The target is a bacterial anti-sigma factor antagonist, with this sequence: MRNSLKGVRMEVIEKKQDGICILTLSGRLDANSSEEFREKILQIIEDGAKKVILDCENLNYISSAGLRVVLEATKEIKRHEGKIMLCALQDYIKEVFEVAKFDAFLPIGGSVEGALKEF

The starting design is a 70-residue minibinder: MSEMEKRLEKILEKNEEEVKEEVKKIIEEKAKDEEDKERLEYKLDLMVGAYFDFGEEYPNIIPIMAKVLE

Predicted starting complex, target first:
């Protein structure tokens, strides 16, 4: 898979644990990578995933285009009676999310391990 | 309501692209240097995008934006 993310490589590694789909995001979720991520996450939801964790420990950047995809996926999985939770946001991204109060409409956890227990 | 909040209220009546452009003008007025400009643009770009995607579910964005810009 050569150059699947334009400009900056973004990787999504999928695994399942206890009926929960864990997506580890690495790199930048921006205008260049967001459409490919959108196709992947919406397909996972359409395939029946109801419990999804986005592990953001290695997510170095998220633009408004990337955030739109996450919000769209949050709405879509809710229509399927499921839930997406973002975990392990890096400090500078977490700071922006706290200032902007995104936790009002986007489930945010501290760690993947904590989120696995909450589902 | 502060003068910035009144300004933002009028701006948010526009479409998303127009709002982002108007907010960028405010950032150029308020930013102390280029680094501060980039920091503000990142924060406000995310907030504006979220507002247009989740408007009614987003808490009152106007005072939040004003605090960041002031």
């Amino acid at each position: 898979m050569r150059n699947s993310l334009k400009g900056v490589r973004m990787e999504v590694i999928e695994k399942k644990q206890d009926g929960i789909c864990i997506l580890t995001l690495s790199g930048r979720l921006d205008a260049n990578s967001s459409e490919e991520f959108r196709e992947k996450i919406l397909q996972i939801i359409e395939d029946g995933a109801k419990k999804v964790i986005l592990d953001c420990e290695n997510l170095n950047y998220i633009s408004s285009a990337g955030l739109r995809v996450v919000l769209e996926a949050t709405k879509e999985i809710k229509r399927h009676e499921g839930k997406i939770m973002l975990c392990a946001l890096q400090d500078y991204i977490k700071e922006v999310f706290e200032v902007a109060k995104f936790d009002a409409f986007l489930p945010i956890g501290g760690s993947v391990e904590g989120a696995l227990k909450e589902f | 309501m502060s003068e910035m909040e009144k300004r933002l209220e009028k701006i948010l009546e526009k479409n998303e692209e127009e709002v982002k452009e108007e907010v960028k003008k405010i950032i150029e007025e308020k930013a102390k240097d280029e680094e501060d400009k980039e920091r503000l643009e990142y924060k406000l770009d995310l907030m504006v995008g979220a507002y247009f995607d989740f408007g009614e579910e987003y808490p009152n964005i106007i005072p939040i934006m004003a605090k960041v810009l002031e």

Every structure and every effect on binding described here is a computational prediction, not a measurement.

The site on the target is largely helical. Its hydrophobic surface includes L67, L71, V96, A100, F102 and F105, alongside the polar S64, the positively charged R68 and K75, and a loop running from Y61 to S63. The starting binder lays helix 3 across this surface, with contacts from Y42 to F54. Binder Y58 and P59 in the following loop, I64 in helix 4, and E16 and K20 in helix 2 also reach the target. Each mutant is made from, and compared with, the baseline, meaning the best design so far.

## Mutant 1: A50->K/D53->Q

The first substitutions are A50->K/D53->Q, both in helix 3, and predicted binding worsens greatly. In the baseline, the small A50 sits against target F102 and F105, while D53 forms a salt bridge with target R68. The mutant cannot be placed reliably on the target. A long, charged lysine probably suits that aromatic surface poorly, but the effects of the two substitutions cannot be separated. Neither is kept.

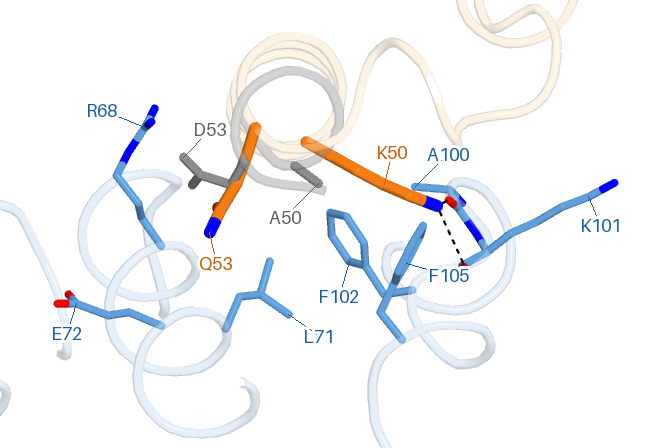
A50->K/D53->Q near target R68, F102 and F105, with old side chains in gray, new ones in orange and target residues in blue. Throughout, dashed lines are the polar contacts of just the one model drawn; the text goes by what most predictions agree on, which may be fewer bonds.

## Mutant 2: L46->Y

With L46->Y installed, the design is predicted to be a far inferior binder. L46, in helix 3, nestles among target S63, S64, L67 and F102. With tyrosine there, no dependable bound arrangement emerges, perhaps because the space cannot accommodate a large ring with a polar tip. Leucine stays.

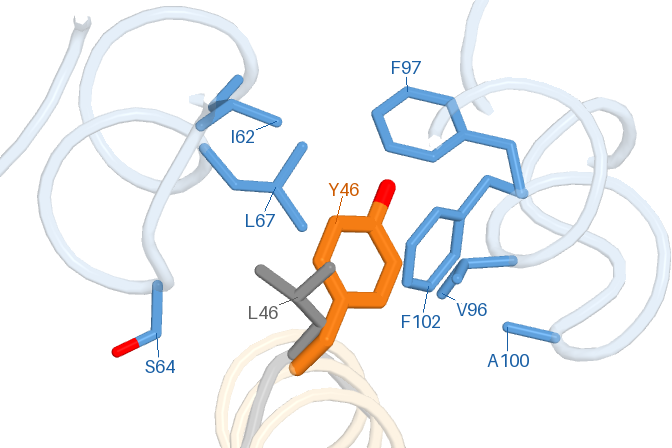
L46->Y laid onto the earlier design's pose, near target S64, L67 and F102.

## Mutant 3: G49->T

Modelling G49->T suggests much better binding to the target. The helix 3 glycine only grazes target R68, whereas threonine rests against both S64 and R68. Elsewhere, binder I64 gains contact with target A100, and binder K20 loses its hydrogen bond to target S64. A small, partly polar side chain plausibly fills a gap beside these polar residues, and replacing glycine may also steady the helix. T49 joins the baseline.

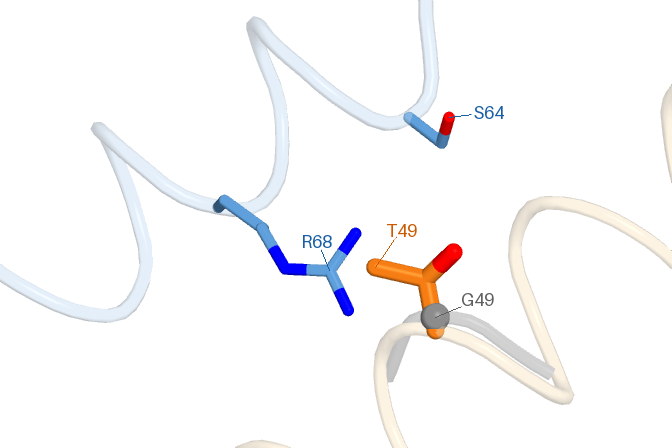
G49->T beside target S64 and R68.

## Mutant 4: Y58->W

One would expect the Y58->W mutant to bind more weakly than the baseline. This loop tyrosine hydrogen-bonds to the backbone of target A100 and lies against F102 and F105. Tryptophan retains all of that and adds packing on A100, so the contacts do not explain the decline. Y58 is retained.

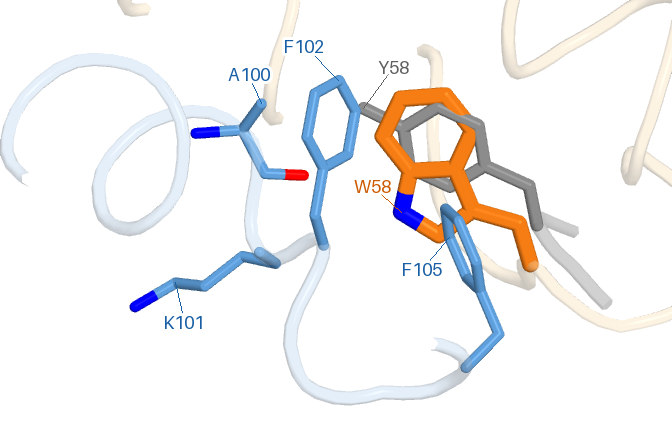
Y58->W with target A100, K101, F102 and F105.

## Mutant 5: L46->F

For L46->F, computed binding worsens sharply. Phenylalanine still touches target S63, L67 and F102 and newly reaches I62, V96 and F97, but it leaves S64, and binder I64 comes away from target A100. Touching more residues need not mean fitting better: the ring may be too bulky to let the binder seat properly. The substitution is dropped.

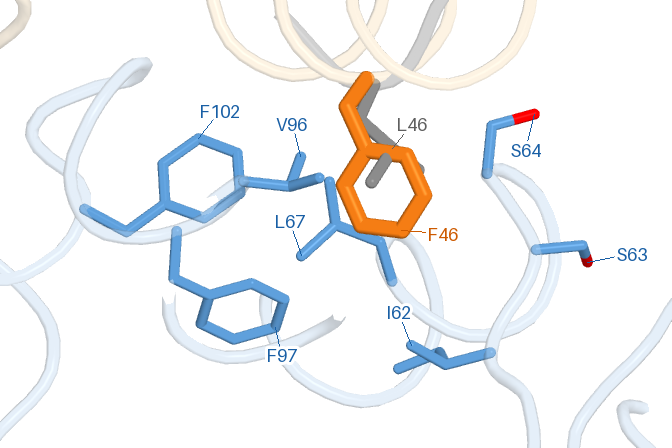
L46->F among target I62, L67, V96, F97 and F102.

## Mutant 6: V68->I

With V68->I in helix 4, the design is predicted to be a roughly equivalent binder. The longer isoleucine turns a glancing contact with target V99 into real packing, while binder I64 loses target A100. These small changes may offset each other, and the baseline keeps its valine.

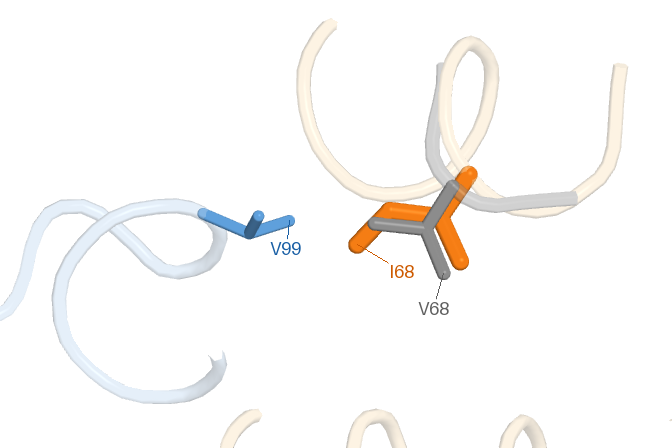
V68->I next to target V99.

## Mutant 7: L46->Y

Modelling L46->Y, now on the baseline that carries T49, suggests far poorer binding. Leucine's packing against target S63, S64, L67 and F102 again gives way to a complex with no trustworthy placement. The nearby threonine evidently does not make room for tyrosine, and L46 remains.

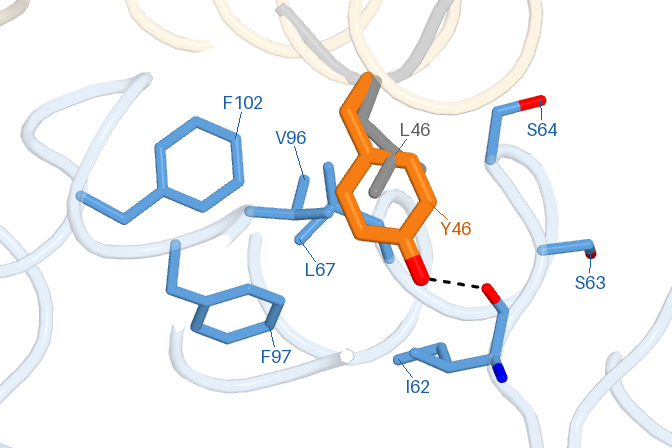
L46->Y with target S63, S64, L67 and F102.

## Mutant 8: Y42->E/I64->T

The Y42->E/I64->T mutant is expected to bind much more weakly than the baseline. In helix 3, Y42 lies against target Y61, Y92 and V96 and hydrogen-bonds to the backbone of I62; glutamate merely brushes target S64. In helix 4, threonine preserves isoleucine's contacts with target A100 and K101.

Other contacts shift too: target R68 trades its salt bridge with binder E16 for one with D45, and binder K43 leaves target V96. Losing the aromatic ring is the likelier cause, though the pair does not isolate it. Both substitutions are discarded.

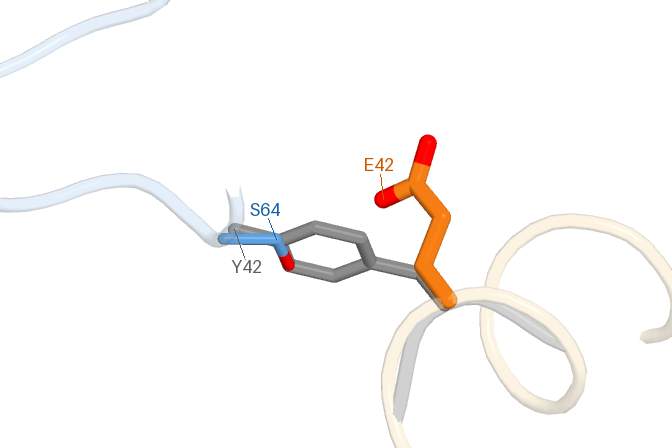
Y42->E near target S64, with the old binder laid onto the new pose.

## Mutant 9: L46->T

Here the substitution is L46->T, and predicted binding falls steeply. Threonine holds on to target L67 and F102 but not S63 or S64, and binder I64 loses target A100 and K101. A shorter, more polar side chain probably underfills the space. Taken with the aromatic mutants, this suggests a pocket with little tolerance in either direction. The baseline is unchanged.

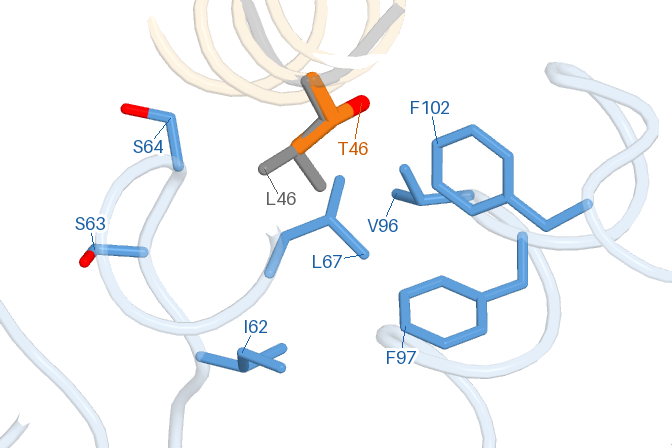
L46->T amid target S63, S64, L67 and F102.

## Mutant 10: D53->V

With D53->V installed, the design is predicted to be a superior binder. Valine gives up the salt bridge to target R68 but still packs against that residue, and it adds target L71 and E72. The hydrogen bond to target K75 survives, since it comes from the binder's backbone. An exposed salt bridge often contributes little because water competes for both charges, so covering leucine and the nonpolar stems of its charged neighbours may be worth more. V53 is carried forward.

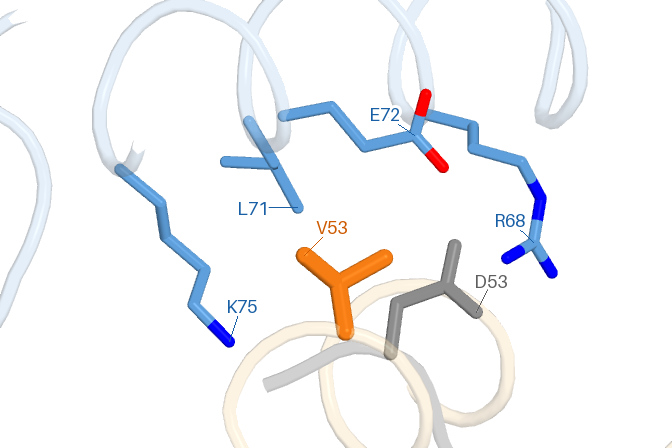
D53->V with target R68, L71, E72 and K75.

## Mutant 11: T49->Y

Modelling T49->Y points to much poorer binding. Tyrosine keeps target R68 but exchanges S64 for L71. Binder E16 loses its salt bridge with target R68, and binder Y42 moves off target Y61 and onto S63, S64 and L67. The ring seems to disturb its surroundings, suggesting that position 49 has room for more than glycine but less than tyrosine. Threonine stays.

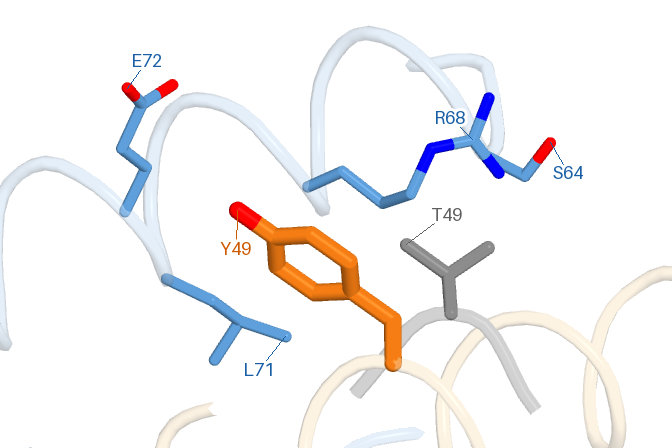
T49->Y near target S64, R68, L71 and E72.

## Mutant 12: I64->Y

One would expect I64->Y to weaken binding relative to the baseline. Isoleucine touches target A100 and K101, tyrosine reaches only K101, and binder A50 loses contact with target F105. The larger side chain may fit awkwardly between helix 4 and the target. It is not adopted.

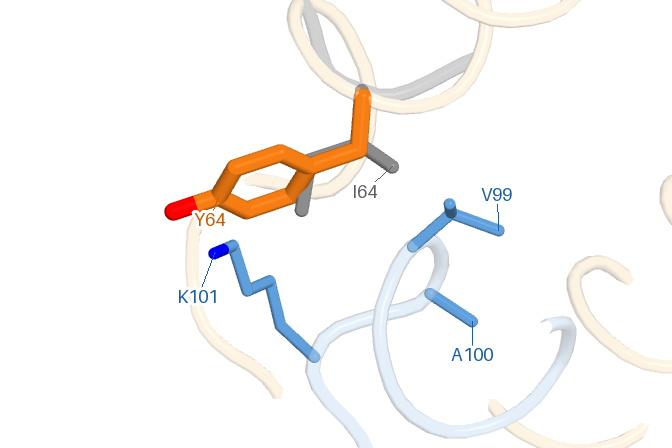
I64->Y beside target V99, A100 and K101.

## Mutant 13: Y42->I

In the case of Y42->I, predicted binding worsens. Isoleucine retains target Y92 but loses Y61, V96 and the hydrogen bond to the I62 backbone. Hydrophobic character alone appears insufficient here, although tyrosine's ring and hydroxyl vanish together and either could matter. Y42 is kept.

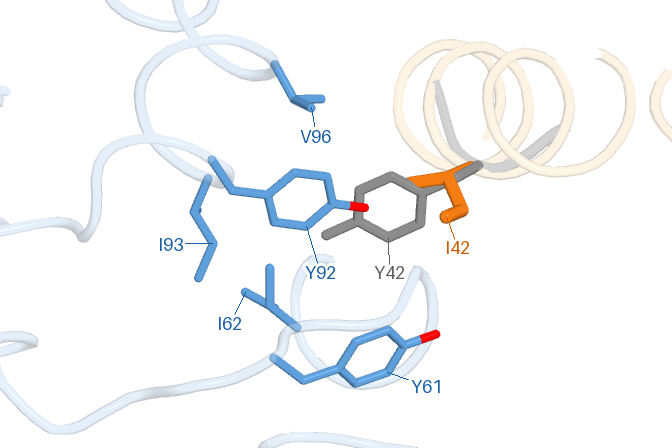
Y42->I with target Y61, I62, Y92 and V96.

## Mutant 14: E16->K/L46->I

Carrying E16->K/L46->I, the design is computed to be a far inferior binder. In helix 2, the salt bridge with target R68 is replaced by two positive charges close together. Isoleucine at 46 keeps target S64, L67 and F102 and adds V96, while binder V53 loses target R68. Charge repulsion, isoleucine's branching near the backbone, or both could be responsible. Neither substitution goes forward.

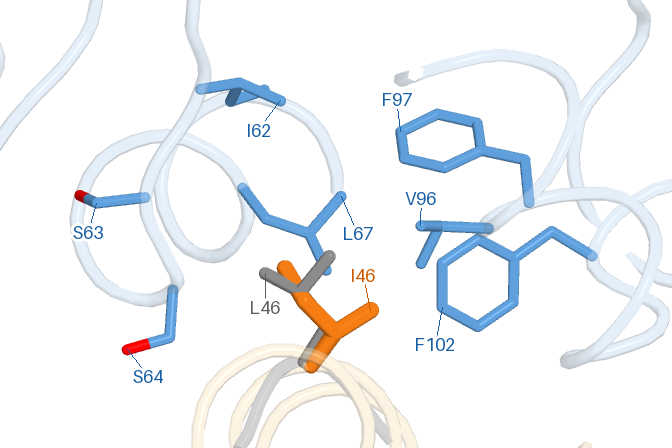
L46->I among target S64, L67, V96 and F102.

## Mutant 15: Y42->F/Y58->V

Modelling Y42->F/Y58->V suggests far poorer binding. Phenylalanine preserves packing on target Y61, Y92 and V96 and adds I62, but it has no hydroxyl for the backbone hydrogen bond. Valine at 58 keeps only target F105, losing F102 and the bond to the A100 backbone. Binder I64 also shifts from target K101 to V99. Each tyrosine combines packing with a hydrogen bond, and this pair cannot show which loss costs more. Both tyrosines remain.

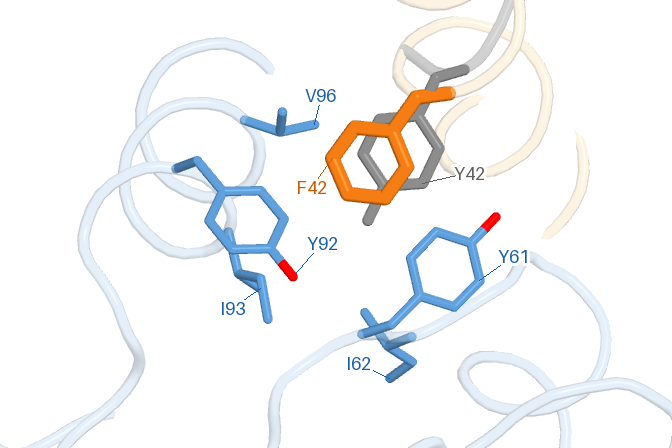
Y42->F near target Y61, I62, Y92 and V96.

## Mutant 16: K43->I/I64->T

One would expect the K43->I/I64->T mutant to bind more tightly than the baseline. In helix 3, lysine touches only target V96, whereas isoleucine covers V96 and V99. Threonine at 64 keeps target A100 and lets go of K101. Setting a nonpolar side chain against two valines is a plausible source of the gain, but neither substitution is tested alone. Both enter the baseline.

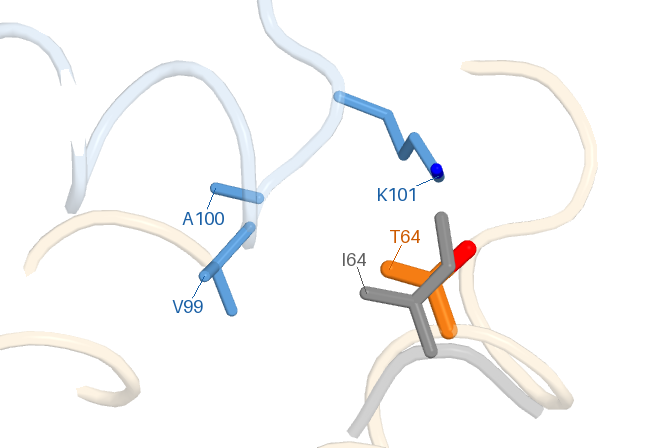
I64->T with target V99, A100 and K101.

## Mutant 17: M1->P

For M1->P, predicted binding holds about level. Neither residue makes a lasting contact with the target from the binder's N-terminus, which presumably explains the lack of effect. The baseline keeps M1.

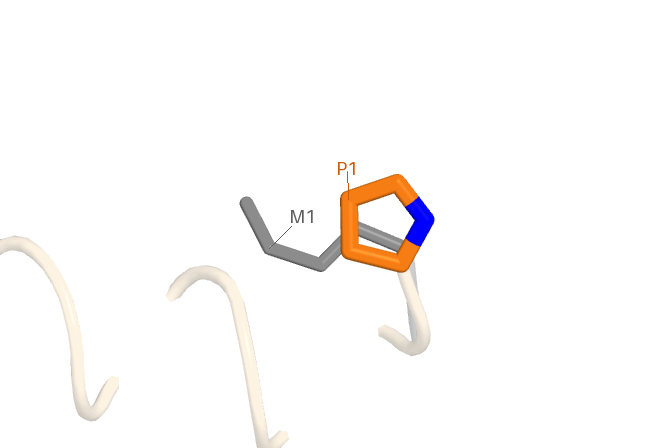
M1->P, with no target residue close enough to be drawn.

## Mutant 18: F54->Y

With F54->Y installed, the design is predicted to be an essentially equivalent binder. F54, in helix 3, lies against target L71, T74, K75 and F105. Tyrosine replaces the T74 packing with a hydrogen bond and keeps the rest, while binder T64 picks up target K101. The new bond may only repay the cost of taking the hydroxyl out of water. F54 stays.

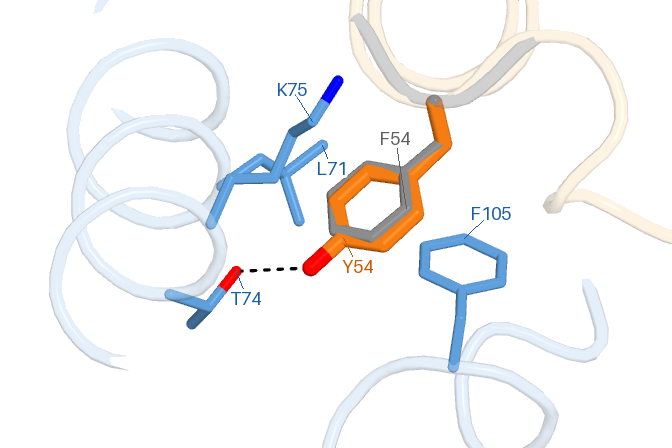
F54->Y beside target L71, T74, K75 and F105.

## What the target favors

The best design carries K43->I/G49->T/D53->V/I64->T. Its interface is modelled with confidence, and it is predicted to bind far better than the starting design.

Its sequence is: MSEMEKRLEKILEKNEEEVKEEVKKIIEEKAKDEEDKERLEYILDLMVTAYFVFGEEYPNIIPTMAKVLE

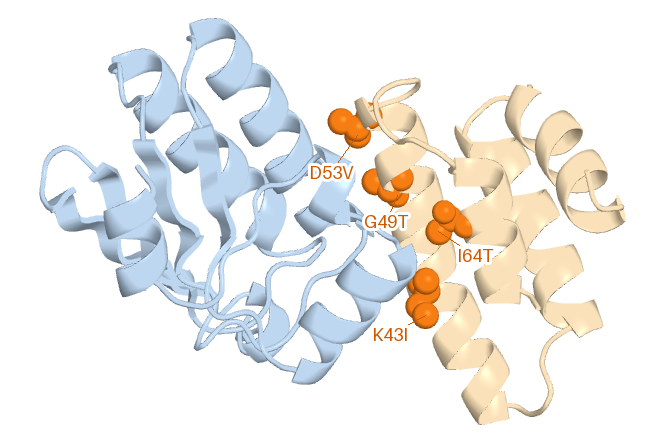
The whole final complex, with the target in pale blue, the binder in pale orange and side chains that differ from the start as orange spheres.

The predictions favor a binder whose helix 3 closely matches the shape of the site. Position 46 prefers leucine against target S64, L67 and F102, with phenylalanine, tyrosine and threonine all faring far worse. Position 49 favors a compact threonine beside target S64 and R68 over either glycine or tyrosine. At 53, valine against target R68 and L71 is preferred to a salt-bridging aspartate. Isoleucine at 43, over target V96 and V99, is favored together with threonine at 64.

Aromatic residues flank this core. Binder Y42 and Y58 each pack a ring against the target and hydrogen-bond to its backbone, and every mutant that replaces either does worse. Position 54 accepts phenylalanine or tyrosine. Keeping the small A50 against target F102 and F105, and the acidic E16 near target R68, also looks prudent, although that evidence comes from paired substitutions. The predictions argue against large rings at binder positions 46, 49 and 64, against giving up the tyrosines at 42 and 58, and, more tentatively, against lysine at 16 or 50.